The target was a DUF1877 family protein from Hymenobacter.

Target sequence: MSITCSLQQIAWPAAEMYVRQPAMLVEVLRAEQEEFIKQWHPRFDSTSWYEAKKARSYDWVVLVKGMLSFSSIAHHLIVHGGQPVGGLEESWQLEGEAQVFHPDEVATLYRALASISLSQADEQFDGDALMVEMFQDFQRFLQEATEVNNALLLFVGP

Starting minibinder sequence: DNLADFSEKELKLVLKVVRRERRYKRAEAAAAGHISPEAKQTDRSHTNLIRRLEAAIEEKERQQ

This is the structural model for those sequences.
């Protein structure tokens, strides 16, 4: 059993609107899920699909226990921070939970991870090249979001 | 984590999150009527981090 998540860069005004009107986010996310399913085939490039939406998809355990292992602060911000979008009804409809992180929270998350060098990552992940690449890509993703002062939309689902 | 590298605003954001989680966990233990050894260790970890964050914030304010 695995839990997946997605992190998407969005402008703060859009994130704030979803907090006030969660039904809009439910509509958007369900439409995106249907679009993904319609486009899926054995050679589907999901990485490009997420990239086009300024998003990333991860296994939840890999994110929390792997890539965030360097920082208690980053862990607390991702796992316990942010602001939920919607309640039980929306979570049932989405089969998952959505949260938004203010640009200030995103910048703080980035700062917690930004000083980790290639050699520190290589040592931490015992030379696992895929983990190192994912971590560096995550650092760049957060850097970009921070530079443009974007919020993040986190969706966690089965 | 080197708390000196964070701004006062950033430290306050983190402090809010950790305090909220500690309050939630304490409420959960109270409702259950007991606290496990794991929950006790978690509470100590939260309290230690809160103290470190508070000290770092105080230092930032003193430098202003």

All structures and binding effects described here were computed rather than measured.

## Step 1: Asp1 and Phe6

Two replacements were made in the binder's opening loop: aspartate 1 to tyrosine and phenylalanine 6 to tyrosine. Asp1 had hydrogen-bonded to target Ser71 and the backbone of Ser72 and Ile73, while Phe6 lay against Ile73, Thr108, Arg111 and Ala112. The variant ranked far below the baseline, here the starting design. It could not be docked reliably; losing the compact Asp1 carboxylate may have contributed.

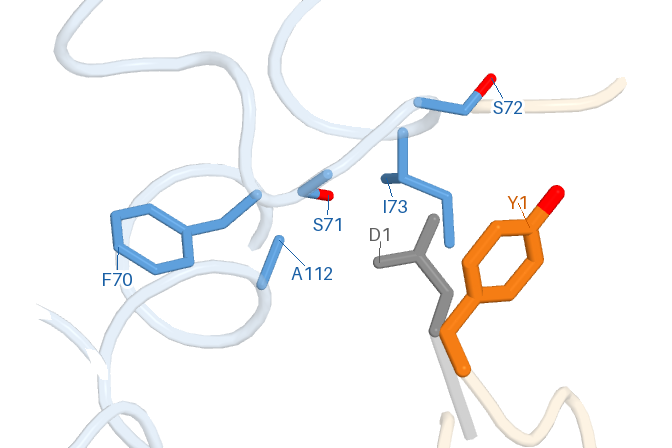
Aspartate 1 to tyrosine near target Ser71, Ser72 and Ile73, with the old side chain gray, the new one orange and target residues blue. Throughout, dashed lines are the polar contacts of just the one model drawn; some don't hold up in repeat predictions, and the text doesn't count them.

## Step 2: Leu3

This step changed leucine 3 to arginine, at a loop position that only grazed target Ile73. The replacement was predicted to weaken binding. No dependable complex emerged, and so marginal a contact does not explain why.

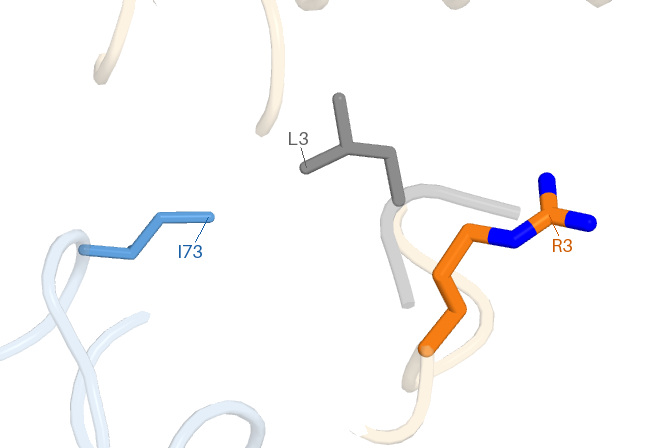
Leucine 3 to arginine near target Ile73, overlaid on the earlier pose.

## Step 3: Phe6 and Glu10

The replacements were phenylalanine 6 to glutamine and glutamate 10 to aspartate. Beside Phe6, Glu10 of the first helix had rested on target Thr108 and formed a salt bridge with Arg111. Predicted binding weakened sharply. The binder's placement became uncertain, perhaps because a polar amide substituted poorly for the ring, although the shortened acid may also have mattered.

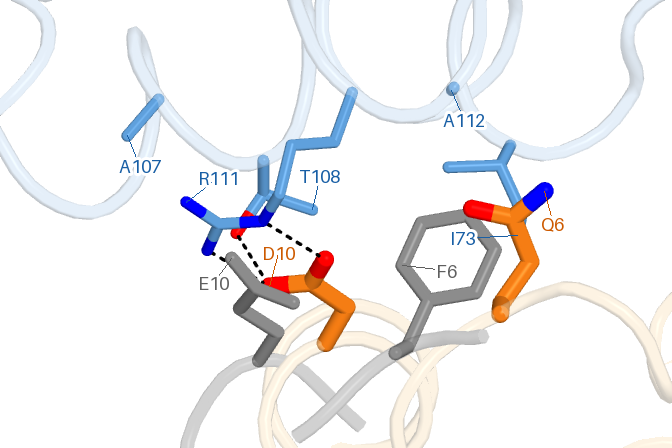
Phenylalanine 6 to glutamine and glutamate 10 to aspartate near target Ile73, Thr108 and Arg111.

## Step 4: Glu21

Further along the first helix, the replacement was glutamate 21 to lysine. Glu21 had lain against target His80 and hydrogen-bonded to it. The variant ranked lower and lacked a reliable pose. Lysine cannot accept a hydrogen bond from histidine as a carboxylate can, which may explain the loss.

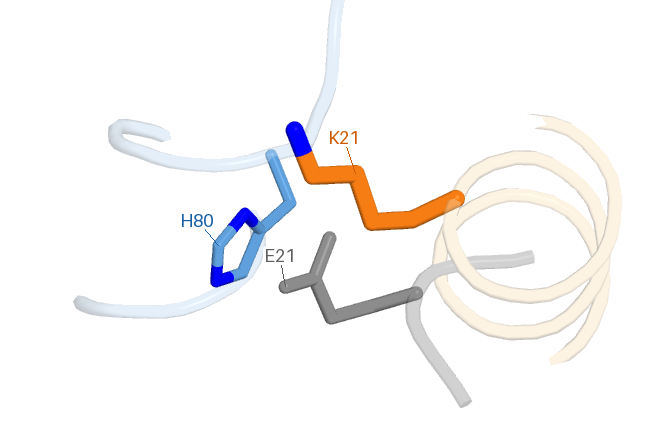
Glutamate 21 to lysine near target His80.

## Step 5: Phe6

The sole replacement was phenylalanine 6 to valine, where the ring had spanned target Ile73, Thr108, Arg111 and Ala112. Binding was predicted to weaken. The complex was poorly defined; valine, though hydrophobic, was probably too short to cover this patch.

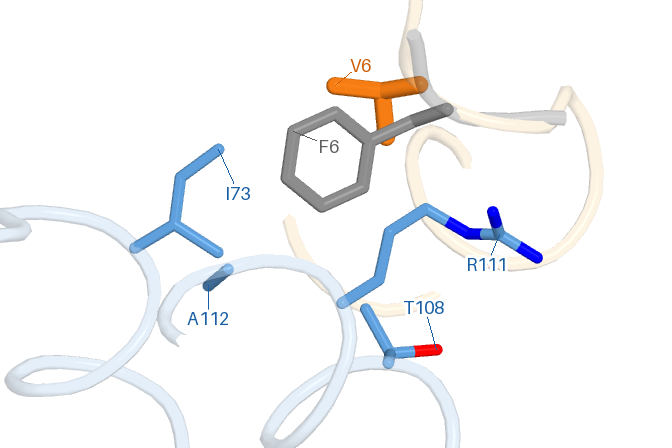
Valine in place of phenylalanine 6, overlaid on the earlier pose near target Ile73, Thr108, Arg111 and Ala112.

## Step 6: Phe6

Next came phenylalanine 6 to tryptophan, enlarging the ring that lay between target Ile73 and Arg111. This design ranked lower. It had no trustworthy pose, suggesting that the site required a particular size and shape as well as a nonpolar surface.

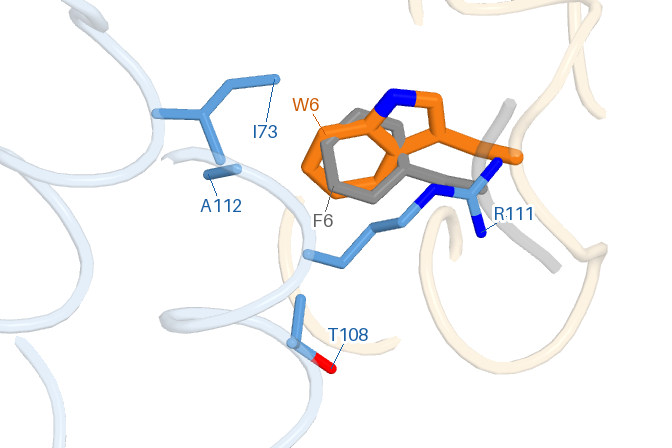
Phenylalanine 6 to tryptophan near target Ile73, Thr108, Arg111 and Ala112.

## Step 7: Glu10 and Val14

The first helix received glutamate 10 to serine and valine 14 to isoleucine. Glu10 had paired with target Arg111, and Val14 had contacted Ile73 and Leu77. The ranking was essentially unchanged, and the baseline was kept. Ser10 hydrogen-bonded to Thr108, Ile14 met Ile73 and Thr108, and binder Glu21 gained a hydrogen bond to His76. These gains may have offset the lost salt bridge.

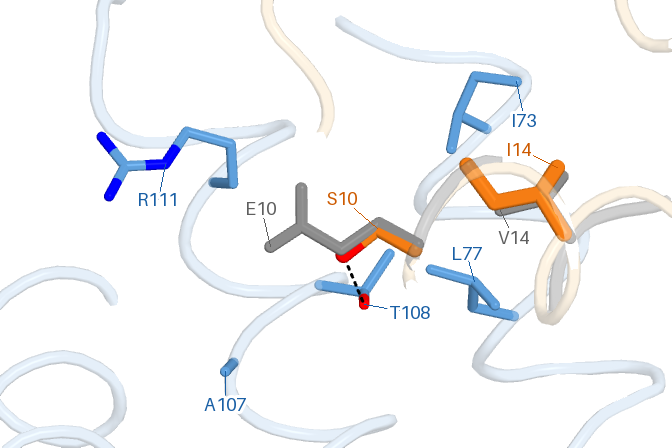
Glutamate 10 to serine and valine 14 to isoleucine near target Ile73, Leu77, Thr108 and Arg111.

## Step 8: Asp5 and Phe6

This step combined aspartate 5 to glutamine with phenylalanine 6 to tyrosine. Asp5 had only brushed target Arg111, next to the patch covered by Phe6. Together they were predicted to weaken binding. Tyr6 kept the ring's contacts and Gln5 skimmed Arg111 and Ser115, but binder Asp1 lost its bond to the Ser72 backbone and Leu13 left Glu105. The added hydroxyl may have shifted the binder, though neither replacement was isolated.

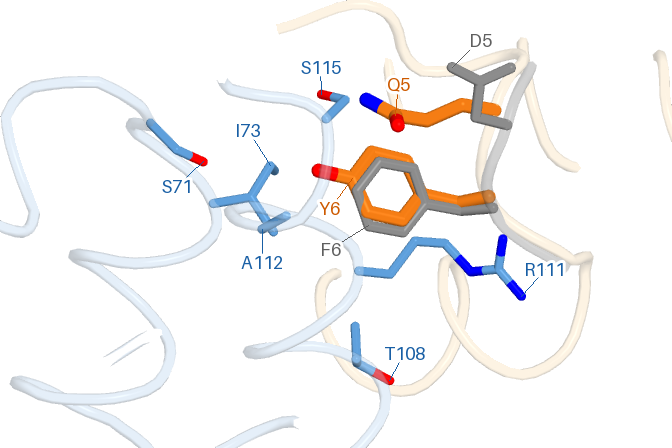
Aspartate 5 to glutamine and phenylalanine 6 to tyrosine near target Ile73, Arg111 and Ser115.

## Step 9: Leu3 and Arg20

The replacements were leucine 3 to phenylalanine and arginine 20 to glutamate. Leu3 had grazed target Ile73, and Arg20, in the first helix, had hydrogen-bonded to the His80 backbone. The pair ranked lower. Phe3 sat more fully against Ile73, but Glu20 made no lasting contact, probably because a carboxylate cannot donate a hydrogen bond to a backbone carbonyl.

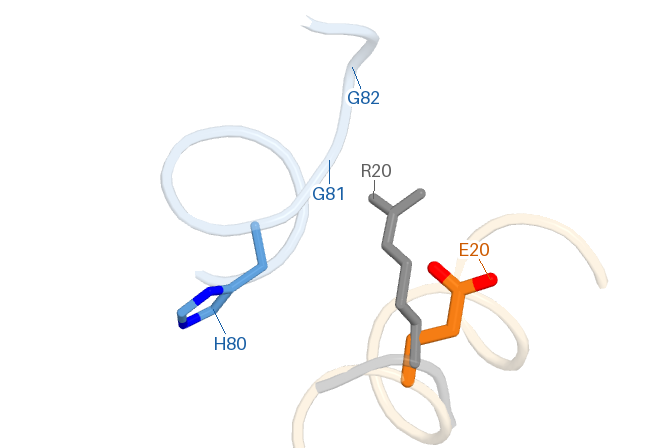
Arginine 20 to glutamate near target His80, Gly81 and Gly82.

## Step 10: Leu13 and Arg19

Both replacements lay in the first helix: leucine 13 to threonine and arginine 19 to glutamine. Leu13 had rested against target Asp104 and Glu105, whereas Arg19 had no persistent partner. The combination was predicted to strengthen binding and became the baseline. Thr13 retained Glu105, and Gln19 stayed off the target. A small polar residue may have suited the acidic surface better than leucine, but the two effects could not be separated.

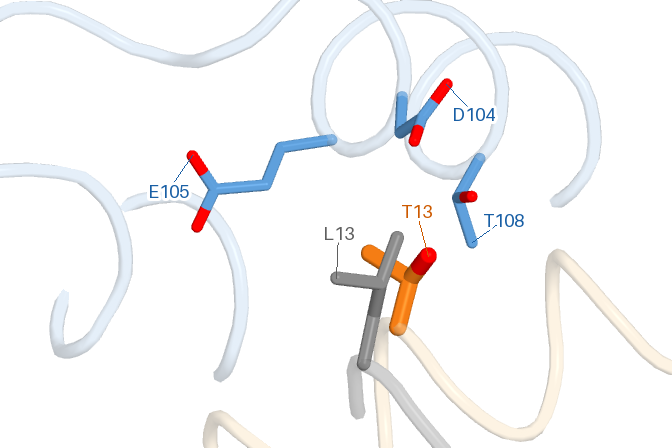
Leucine 13 to threonine near target Asp104, Glu105 and Thr108.

## Step 11: Ser7

The replacement was serine 7 to threonine, at a loop position with no consistent target contact. Predicted binding hardly moved, so the baseline stood. Thr7 only brushed target Arg111, apparently too lightly to matter.

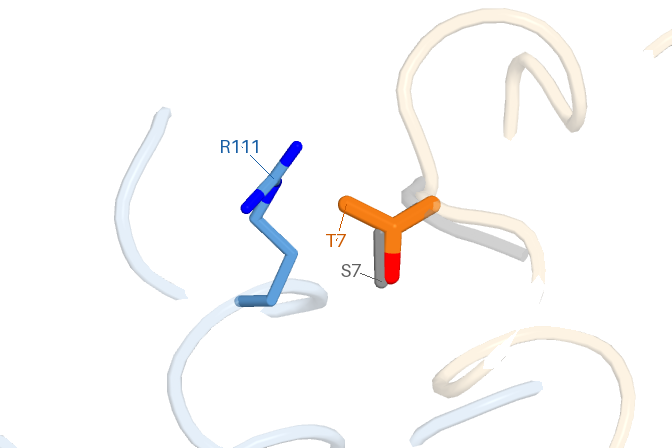
Serine 7 to threonine near target Arg111.

## Step 12: His46

In the second helix, the replacement was histidine 46 to leucine. His46 had made glancing contact with target His76. The variant ranked higher and was carried forward. Leu46 was equally peripheral, but binder Val17 gained contact with Leu77, and Glu21 a hydrogen bond to His76. The benefit was probably indirect, with leucine helping the neighboring helix settle against the target.

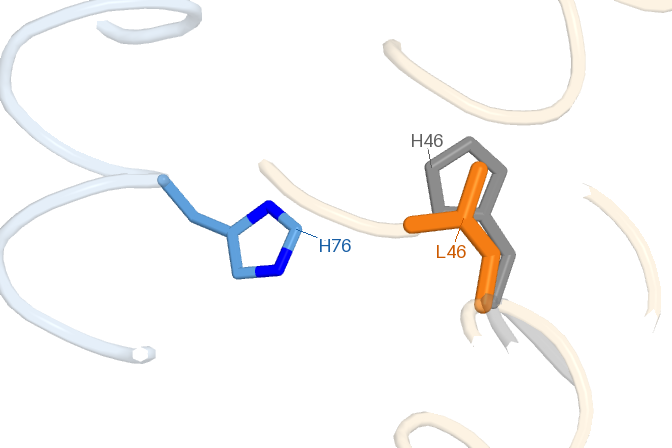
Histidine 46 to leucine near target His76.

## Step 13: Asp5 and Val14

This step paired aspartate 5 to leucine with valine 14 to alanine. In the current baseline, the Asp5 backbone hydrogen-bonded to target Arg111, and Val14 contacted Ile73 and Leu77. Binding was predicted to strengthen, and both replacements were retained. Leu5 only skimmed Arg111 and Ser115, as Ala14 did Ile73 and Thr108. Binder Thr13 gained Asp104, while Val17 lost His80 and Leu49 lost His76. These mostly reduced contacts did not explain the improvement.

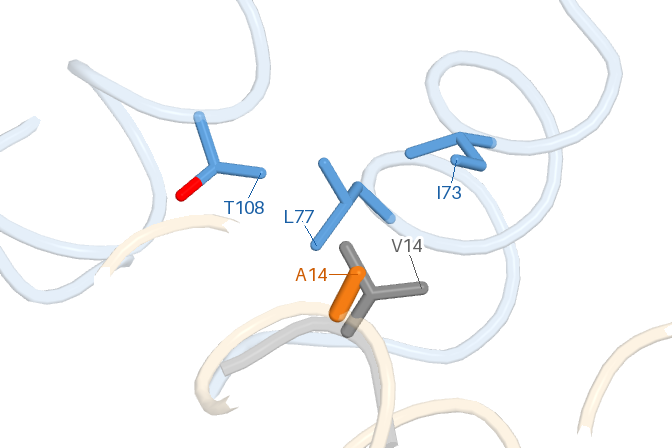
Valine 14 to alanine near target Ile73, Leu77 and Thr108.

## Step 14: Glu10 and Leu53

The replacements were glutamate 10 to isoleucine and leucine 53 to asparagine. Glu10 had engaged target Thr108 and Arg111; Leu53, in the second helix, had grazed Ile73. The design ranked much lower. Its docking was unreliable. Isoleucine offered neither a salt bridge nor serine's alternative hydrogen bond, and asparagine may also have destabilized the second helix.

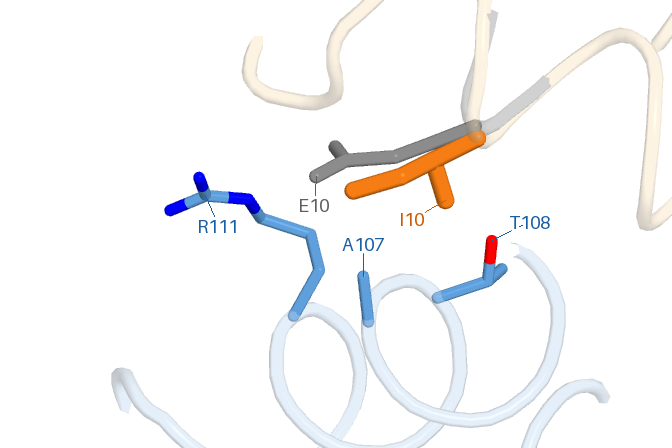
Glutamate 10 to isoleucine near target Thr108 and Arg111, overlaid on the earlier pose.

## Step 15: Arg20

Here the replacement was arginine 20 to lysine. Arg20 by now hydrogen-bonded to the backbone of target His80 and Gly82. The variant ranked level with the baseline and was not adopted. Lys20 kept the Gly82 bond, suggesting that another long, positively charged donor could serve.

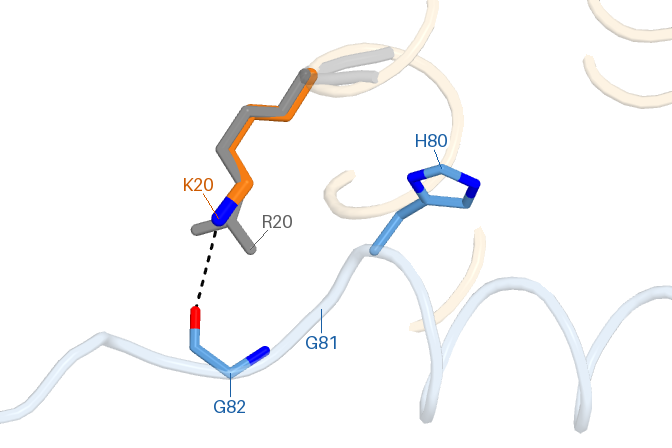
Arginine 20 to lysine near target His80, Gly81 and Gly82.

## Step 16: Glu10 and Glu21

This step joined glutamate 10 to isoleucine with glutamate 21 to arginine. Glu10 had paired with target Arg111, and Glu21 had hydrogen-bonded to His76 and His80. A large weakening of binding was predicted. No credible pose remained, plausibly because acidic anchors were removed from two parts of the helix at once.

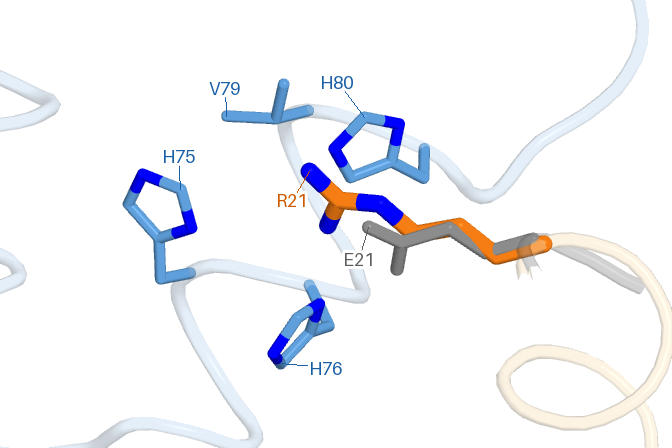
Glutamate 21 to arginine near target His76 and His80, overlaid on the earlier pose.

## Step 17: Thr13 and Glu21

The replacements were threonine 13 to asparagine and glutamate 21 to serine. Thr13 had contacted target Asp104 and Glu105, and Glu21 had bridged His76 and His80. The result fell far below the baseline in rank, and the binder could not be placed with confidence. Serine was probably too short to reach both histidines, although Asn13 may have shared responsibility.

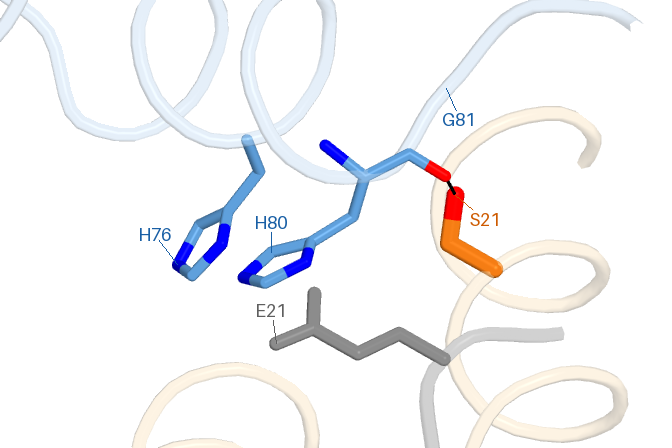
Glutamate 21 to serine near target His76, His80 and Gly81.

## What the predictions favored

The best design came from step 13 and ranked far above the start, with a confidently modelled interface. It carried Leu5, Thr13, Ala14, Gln19 and Leu46.

Final sequence: DNLALFSEKELKTALKVVQRERRYKRAEAAAAGHISPEAKQTDRSLTNLIRRLEAAIEEKERQQ

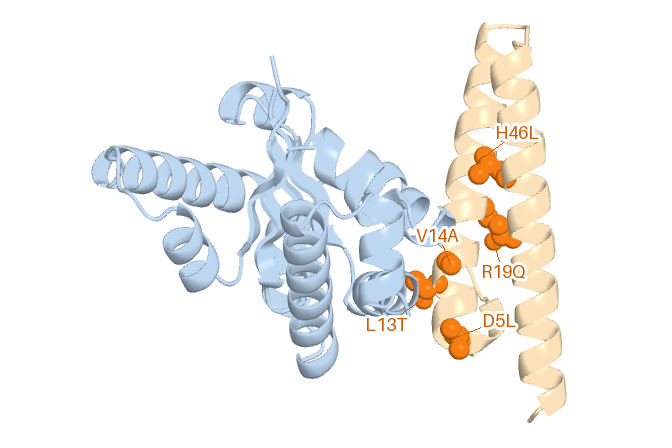
The final complex, with the target pale blue, the binder pale orange and side chains that differ from the start as orange spheres.

The predictions favored a binder with phenylalanine at position 6, covering target Ile73, Thr108, Arg111 and Ala112, and glutamate at 21, facing His76 and His80. Every variant altering either ranked lower. Other polar anchors were Asp1 at target residues 71 to 73, Lys9 at Asp104, Glu10 at Arg111, and arginine or lysine at 20 by the Gly82 backbone. Serine was tolerated at 10 alongside Ile14.

Binder Val17 and Val18 supplied compact nonpolar contacts with target Leu77, Gly81 and His76. Leucine was preferred over histidine at 46, while the smaller Thr13 and Ala14 were favored only as members of pairs. The predictions argued against resizing the ring at 6, placing arginine at 3 and putting a positive charge at 21. On paired evidence alone, they also disfavored tyrosine at 1, aspartate or isoleucine at 10 and an acid at 20.